Q: How does a binder grip a mostly helical surface where acidic side chains and glutamines are mixed with a few hydrophobic ones? That is the problem a nanobody faces at this site on a DUF4404 domain-containing protein from Oceanospirillaceae.

The target sequence is: MPETAIKEQLQALHQALGEHPELDNETKQLMQQVAQDIENMEQGDASDIAAGLKEQVIHFDNDHPTLAAVVRQIIDTLGRIGV

The starting nanobody is: EVQLVESGGGLVQPGGSLRLSCAASGFYFRYVSMSWVRQAPGKGLEWIGRIGIQGDTDYNPSLKSLVTISRDNSKNTLYLQMNSLRAEDTATYYCAREDHKTGALDYWGQGTTVTVSS

Modelled complex:
């Protein structure tokens, strides 16, 4: 179920954020806002959140590959919810 | 394409208040930090302040008591509330988008003019 997968993926995101206190403030704020948006999303929000995340995920690929992997799973799951 | 369009400028009396708006499009506004900058006639650019993705603000210390920056992500709109306006606050006011990595201002609006006069 996409809704169950997204909850597990959010837990993985929170864990990744907690394990990297050195993460720059801008990236940390972005991930926290994304988590809030997913927790509070209404009909039609999933595709917009996914699009916004796609714009940002390139910033994580080299510096934070574990975070980038979690974010890409979230993007894929949100794409399925928005269908 | 990224677009930023300021509005709400005009003539206001000394001591008055004004709220400027900045309509954003072409990017996912919710995940980007934003700044306000002004330029008084014959002067250089003066940074007013910024608002982060989660709504945290930082202000130019010389302006902190006069301004409040807010955002409405549902409307893709950035706001600048100005209070107790003085003649020296006469300027063109710009909104600008911050680059995620550097904090540099990479896209600017065309500005809206505020005139504070009796």
């Amino acid at each position: 179920m996409p809704e169950t997968a997204i909850k597990e993926q959010l837990q993985a995101l929170h864990q990744a954020l907690g394990e990297h206190p050195e993460l720059d403030n801008e990236t940390k704020q972005l991930m926290q806002q994304v988590a809030q948006d997913i927790e509070n999303m209404e009909q039609g929000d999933a595709s917009d959140i996914a699009a916004g995340l796609k714009e940002q995920v390139i910033h994580f690929d080299n510096d934070h590959p574990t975070l980038a992997a979690v974010v890409r799973q979230i993007i894929d799951t949100l794409g399925r919810i928005g269908v | 394409e990224v677009q930023l369009v300021e509005s709400g400028g005009g003539l206001v009396q000394p001591g008055g208040s004004l709220r400027l708006s900045c309509a954003a499009s072409g990017f996912y506004f919710r995940y980007v930090s934003m700044s306000w900058v002004r330029q008084a006639p014959g002067k250089g650019l003066e940074w007013i302040g910024r608002i982060g993705i989660q709504g945290d603000t930082d202000y130019n210390p010389s302006l902190k008591s006069l301004v409040t920056i807010s955002r409405d992500n549902s409307k893709n709109t950035l706001y600048l509330q100005m209070n107790s306006l003085r003649a020296e606050d006469t300027a063109t006011y710009y909104c600008a988008r911050e680059d995620h990595k550097t904090g540099a201002l990479d896209y600017w609006g065309q500005g809206t003019t505020v005139t504070v006069s009796s």

A: It has to cover nonpolar surface while giving partners to any polar groups it takes out of water. All structures and binding effects described here are predicted by computation, and none is measured. Numbering runs sequentially along each chain, without an antibody scheme. Each step is compared with the working design, meaning the best one so far.

Q: What does His100Gln do in the binder's CDR3?

A: It is predicted to be strongly deleterious. His100 lies against target Glu26, Thr27 and His59 and hydrogen-bonds to Thr27, whereas the glutamine variant has no reliable modelled placement. A flexible, polar amide may be a poor substitute for the ring's packing surface.

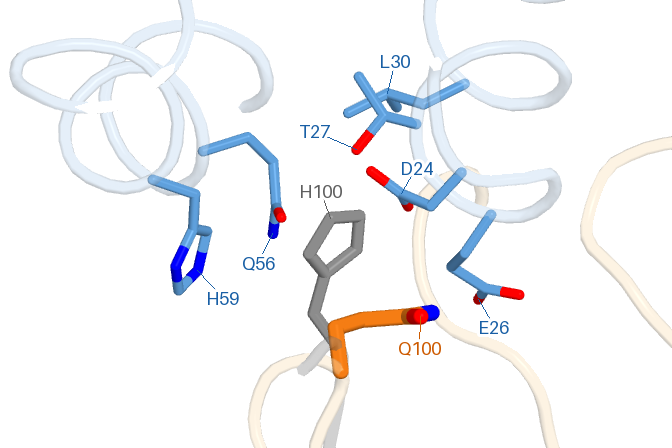
His100Gln is overlaid on the earlier pose near target Glu26, Thr27 and His59, with the old side chain gray, the new one orange and target residues blue. These views use one predicted model apiece and draw its polar contacts as dashes; only those that persist from model to model count as bonds in the text.

Q: And Tyr31Ile, in CDR1?

A: Predicted affinity is much lower. Tyr31 nestles among target Leu30, Gln33, Val34 and Gly52 and hydrogen-bonds to Asp37. With isoleucine, the complex is too uncertain to read. This shorter, branched side chain presumably cannot match the ring's reach, and it has no hydroxyl.

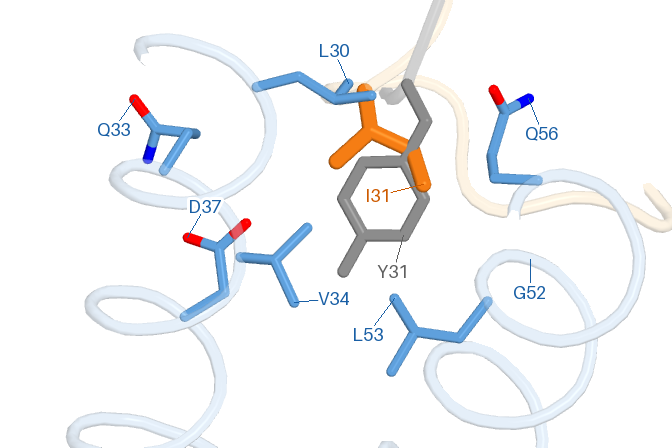
Tyr31Ile is shown with target Leu30, Gln33, Val34 and Asp37.

Q: How about Tyr28Asn, in the same loop?

A: That is predicted to be neutral, so the working design keeps tyrosine. Tyr28 rests on target Asp48 and Gly52, with a backbone hydrogen bond to Glu55. Asparagine retains the Gly52 and Glu55 contacts and hydrogen-bonds to the Asp48 backbone, while binder Tyr31 gains packing against target Asp37. These gains may offset the missing ring.

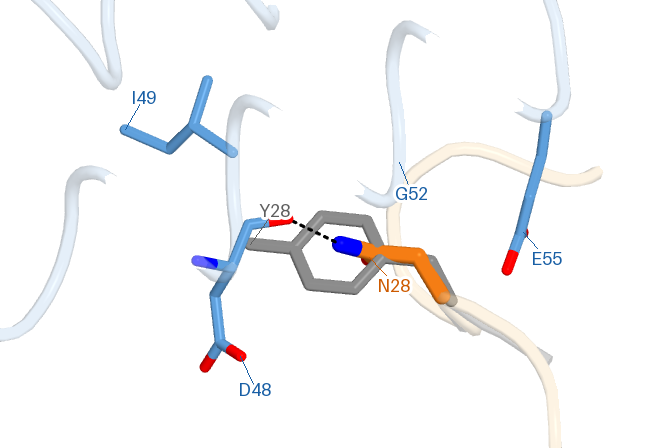
Tyr28Asn appears beside target Asp48, Gly52 and Glu55.

Q: What happens with Gly103Lys in CDR3?

A: The nanobody is predicted to bind far more tightly, and this becomes the working design. Glycine has no consistent target contact. Lysine only grazes target Glu26, and binder Lys101 loses its salt bridge to target Asp63, so direct contacts do not explain the gain. Longer-range attraction to the target's acidic Asp24 and Glu26 is one possibility.

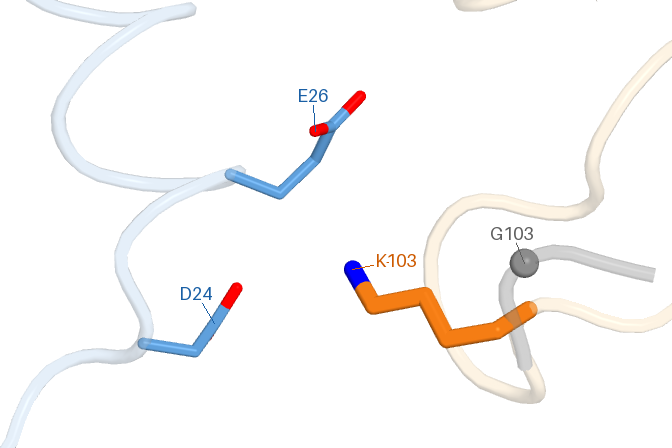
Gly103Lys is shown near target Asp24 and Glu26.

Q: With Lys103 in place, what does Tyr28Leu do?

A: It lowers predicted affinity sharply. Tyrosine contacts target Asp48, Gly52 and Glu55, but the leucine variant cannot be placed with confidence. Given that asparagine is tolerated in the starting design, this position may prefer a flat group with some polarity to a purely greasy one.

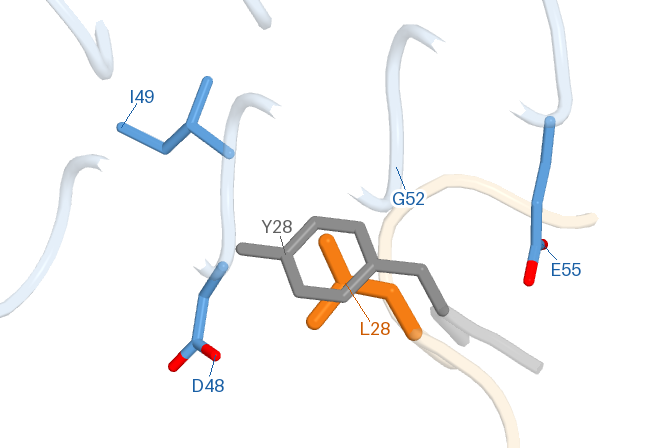
Tyr28Leu is drawn with target Asp48, Ile49, Gly52 and Glu55.

Q: What about Ile53Gly, in CDR2?

A: Much weaker binding is predicted. Ile53 presses against target Leu30 and Gln33, and without it no dependable arrangement emerges. Glycine removes the whole side chain, which probably costs hydrophobic contact and may also loosen the loop.

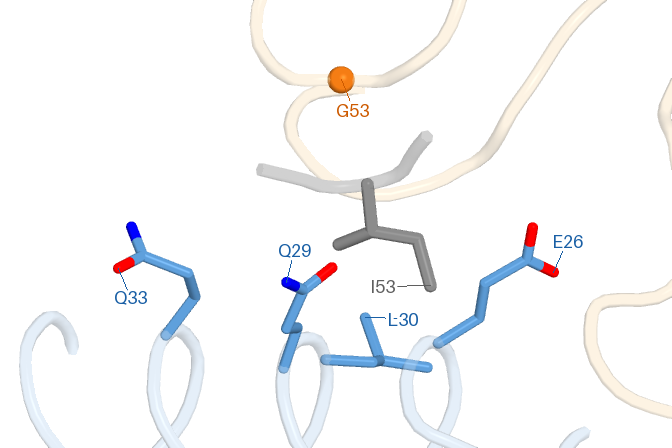
Ile53Gly appears with target Gln29, Leu30 and Gln33.

Q: How does Tyr31Leu fare?

A: It is predicted to be highly deleterious. In the working design, Tyr31 touches target Leu30, Gln33, Val34, Gly52 and Leu53 and still bonds to Asp37. Leucine's contacts are unresolved, but the outcome suggests that hydrophobicity alone is insufficient here.

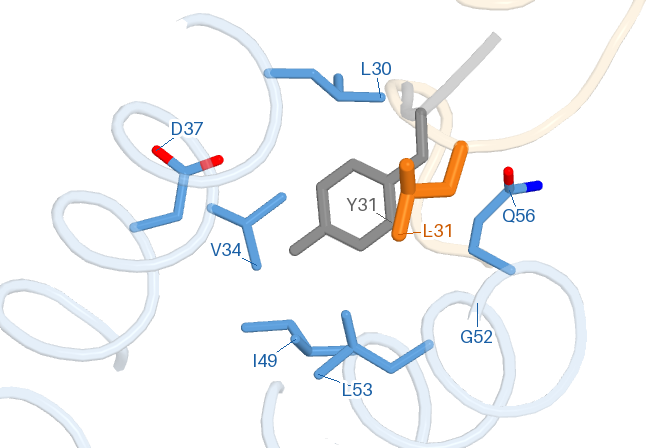
Tyr31Leu is shown among target Leu30, Val34, Asp37 and Leu53.

Q: And Phe27Arg, in CDR1?

A: Predicted affinity is far lower. Phe27 only brushes target Glu55. Arginine packs against target Asp48 and Ala51 and forms a salt bridge with Asp48, and binder Gln54 gains a hydrogen bond to the target's Gln29 backbone. However, binder Tyr28 loses its hold on Asp48, Gly52 and Glu55. The new ion pair seems to come at the expense of more valuable neighboring contacts.

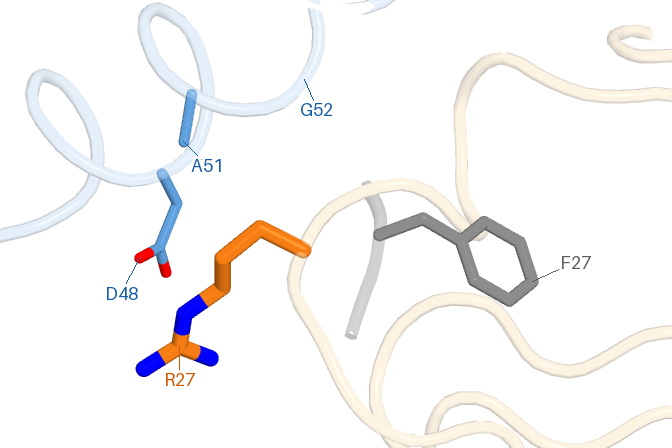
Phe27Arg is shown with target Asp48, Ala51 and Gly52, with the old binder overlaid on the new pose.

Q: What does Tyr28Asn do now that Lys103 is present?

A: This time the variant is predicted to bind more weakly. Asparagine again trades packing on target Asp48 for a bond to its backbone, keeping the Gly52 and Glu55 contacts. Here binder Arg30 also loses packing against target Asp37, which may contribute. A mutation's effect can depend on the rest of the design.

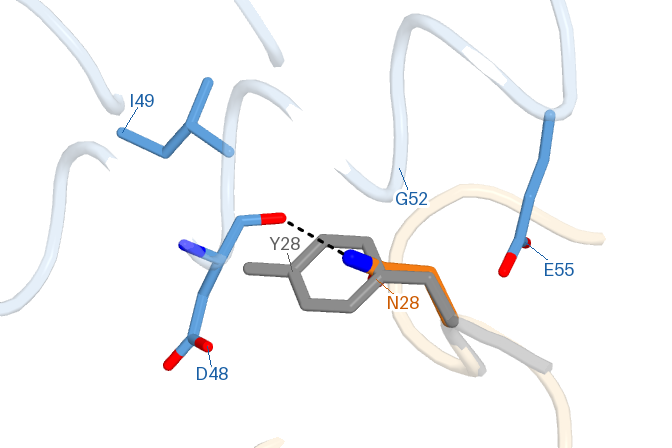
Tyr28Asn is drawn beside target Asp48, Gly52 and Glu55.

Q: What is the outcome of Tyr31Asn?

A: A large drop in affinity is predicted. Tyrosine combines packing around target Leu30 and Val34 with its bond to Asp37, while asparagine yields no trustworthy complex. An amide can form hydrogen bonds, but this one is probably too short to do both jobs.

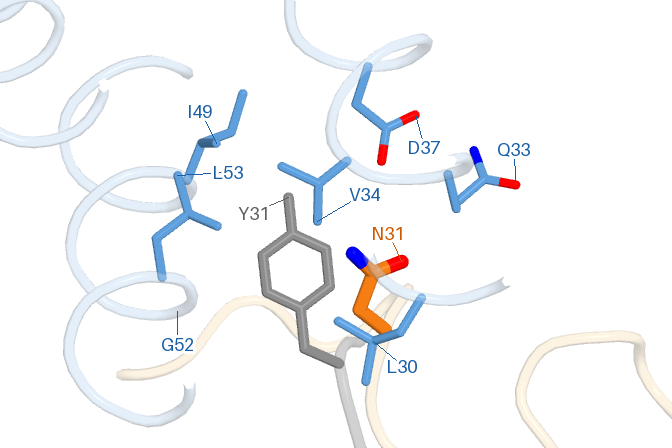
Tyr31Asn appears among target Leu30, Val34, Asp37 and Gly52.

Q: How about Phe27Glu?

A: It is predicted to be deleterious. Phenylalanine's light touch on target Glu55 becomes closer packing between like charges. Binder Tyr28 exchanges packing on target Asp48 and Gly52 for Ala51, binder Arg30 exchanges packing on target Asp37 for Ile49, and binder Tyr31 picks up target Gln56. Repulsion may matter, but either charge at position 27 disturbs Tyr28, suggesting that phenylalanine helps shape the loop.

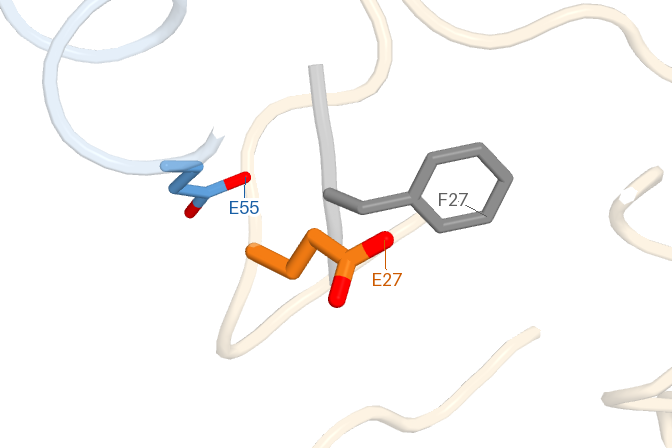
Phe27Glu is shown next to target Glu55.

Q: And Tyr31Thr?

A: Predicted affinity is much lower. Tyrosine stretches across target Leu30 and Val34 to bond with Asp37, but the threonine variant has no clear placement. Threonine does carry a hydroxyl, though probably too near the backbone to span that distance, and it offers little packing surface.

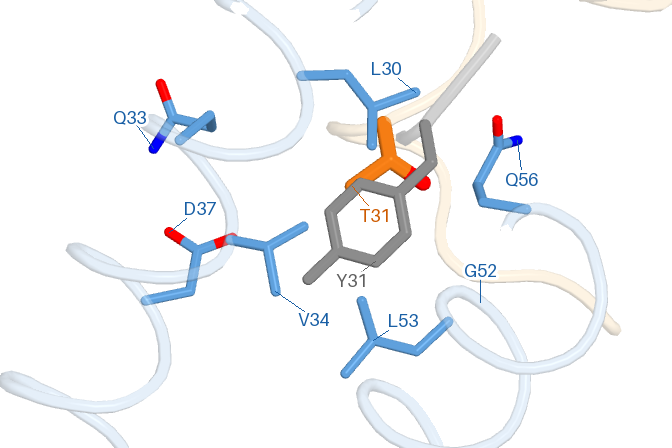
Tyr31Thr appears with target Leu30, Gln33, Val34 and Asp37.

Q: What does Arg30Trp do in CDR1?

A: The variant is predicted to bind much more weakly. Arg30 lies against target Asp37 and forms a salt bridge with it, whereas tryptophan leaves the binding geometry uncertain. A bulky, neutral ring cannot replace that charge pairing, which is a likely cause.

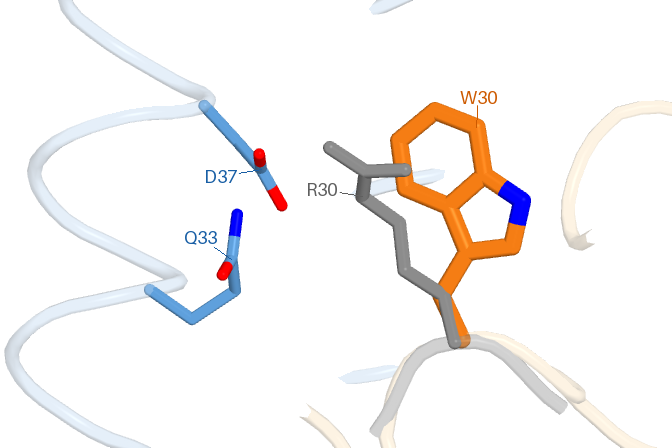
Arg30Trp is drawn with target Gln33 and Asp37.

Q: What happens with Tyr31Phe?

A: It is predicted to be strongly deleterious. Phenylalanine keeps the ring that lies against target Leu30 and Val34 and lacks only the hydroxyl that bonds to Asp37, yet its contacts cannot be modelled reliably. This suggests that the hydroxyl matters in its own right, perhaps by anchoring the ring.

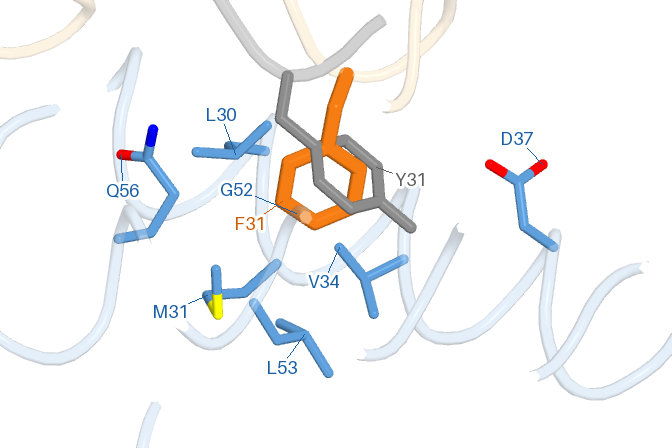
Tyr31Phe is shown among target Leu30, Val34, Asp37 and Leu53.

Q: How does Val32Thr fare, next door in CDR1?

A: The nanobody is predicted to bind more weakly. Both side chains only skim target Gln56, and binder Tyr31 even gains packing and a backbone hydrogen bond to that residue. The contacts do not account for the loss. Swapping a methyl for a hydroxyl might disturb the nanobody's own packing.

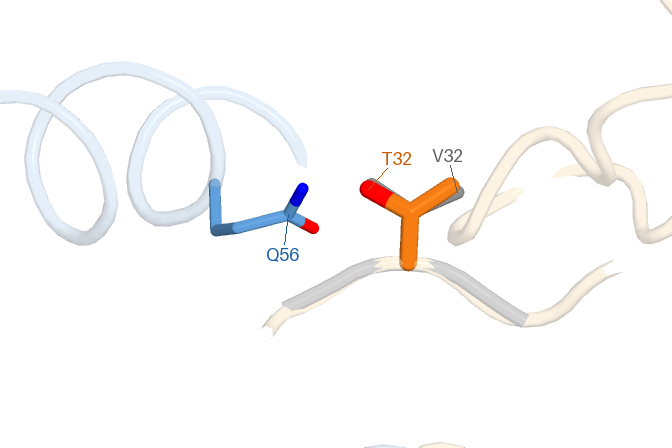
Val32Thr is drawn beside target Gln56.

Q: What about Tyr31Gln?

A: Far lower affinity is predicted. Tyrosine's contacts with target Leu30, Val34, Asp37 and their neighbors give way to an ill-defined complex. Glutamine reaches farther than asparagine, but its flexible chain presumably cannot stand in for a rigid ring tipped with a hydroxyl.

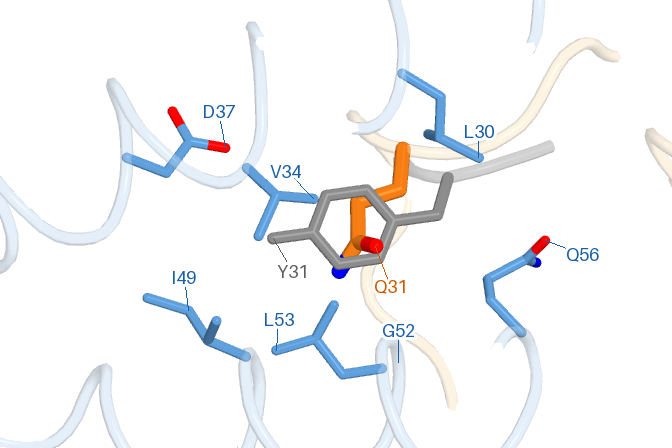
Tyr31Gln appears among target Leu30, Val34, Asp37 and Ile49.

Q: What does His100Leu do in CDR3?

A: This mutation is predicted to be beneficial, and it joins Lys103 in the working design. Leucine gives up histidine's packing and hydrogen bond with target Thr27, keeps Glu26 and His59, and adds Phe60. Binder Lys103 also settles against target Glu26. Nonpolar contact with Phe60 may be worth more than the lost bond, which would also fit the poor showing of glutamine here.

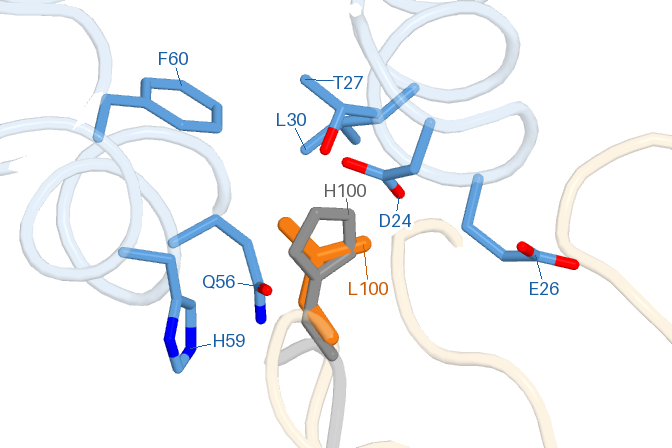
His100Leu is shown with target Glu26, Thr27, His59 and Phe60.

Q: And Leu100Lys, at the same position?

A: Predicted affinity falls steeply, so leucine stays. Lysine keeps the contact with target His59, touches Leu30 and hydrogen-bonds to the Glu26 backbone, but loses leucine's packing against Glu26 and Phe60. Binder Tyr31 also loses contact with target Ile49. Even on an acidic target, a positive charge is probably costly in a partly nonpolar spot.

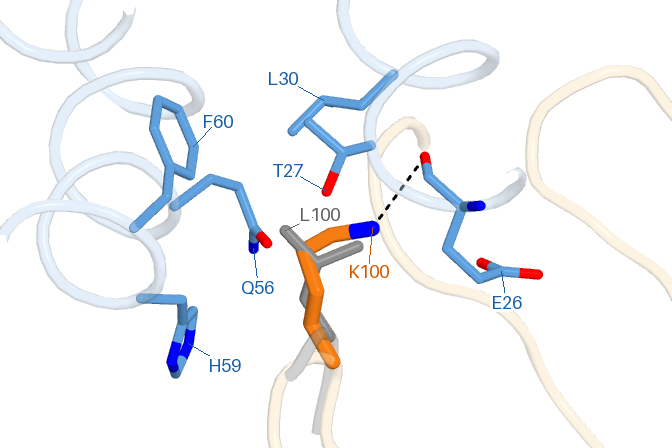
Leu100Lys is drawn with target Glu26, Leu30, His59 and Phe60.

Q: How does Tyr28Asn fare alongside Leu100 and Lys103?

A: It is predicted to be deleterious. Asparagine keeps target Gly52 and again swaps packing against Asp48 for a bond to its backbone, but now the backbone hydrogen bond to Glu55 is gone. Binder Tyr31 gains packing with target Gln33 and Asp37, and binder Ile53 with target Gln29, apparently without making up the difference.

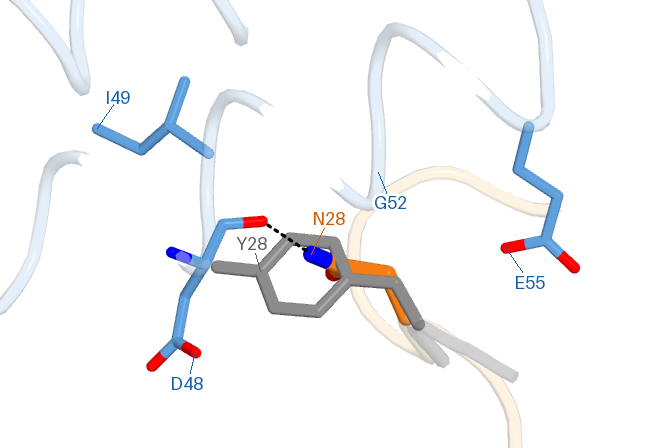
Tyr28Asn is shown near target Asp48, Ile49, Gly52 and Glu55.

Q: Which design comes out best overall?

A: The one carrying Gly103Lys and His100Leu. It is predicted to bind far more tightly than the starting nanobody, with moderate confidence in the modelled interface. In this complex, binder Lys103 forms salt bridges with target Asp24 and Glu26, and binder Lys101 pairs with target Asp63.

Its sequence is: EVQLVESGGGLVQPGGSLRLSCAASGFYFRYVSMSWVRQAPGKGLEWIGRIGIQGDTDYNPSLKSLVTISRDNSKNTLYLQMNSLRAEDTATYYCAREDLKTKALDYWGQGTTVTVSS

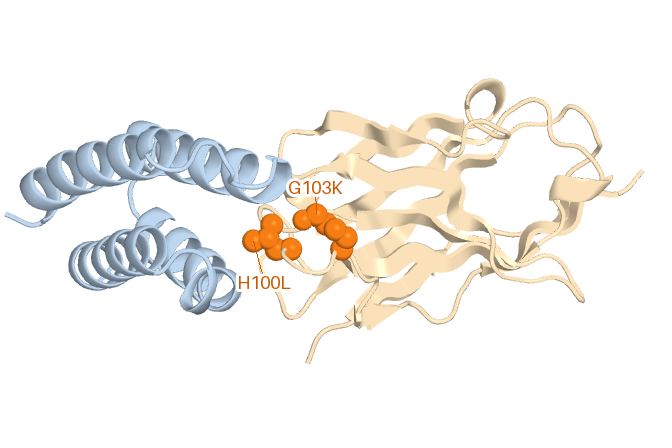
The whole final complex is shown with the target pale blue, the binder pale orange, and the side chains from His100Leu and Gly103Lys as orange spheres.

Q: So what does this target want from a binder?

A: The predictions favor tyrosine at binder position 31, with its ring against target Leu30, Val34 and Gly52 and its hydroxyl bonded to Asp37. Every replacement tried there does far worse. They also favor nonpolar side chains at binder positions 53 and 100, with isoleucine against target Leu30 and leucine against His59 and Phe60. In CDR1, Tyr28 is the most dependable choice over target Asp48 and Gly52, apparently supported by binder Phe27.

Positive charge is favored where it can meet the target's carboxylates, as binder Arg30 does at Asp37 and binder Lys103 at Asp24 and Glu26. Binder Arg50 and Lys101 form salt bridges too, though no step tests them. The predictions argue against either charge at position 27, leucine at 28, threonine at 32, glycine at 53, and glutamine or lysine at 100. A new hydrogen bond or salt bridge seems of little use if it costs the packing around it.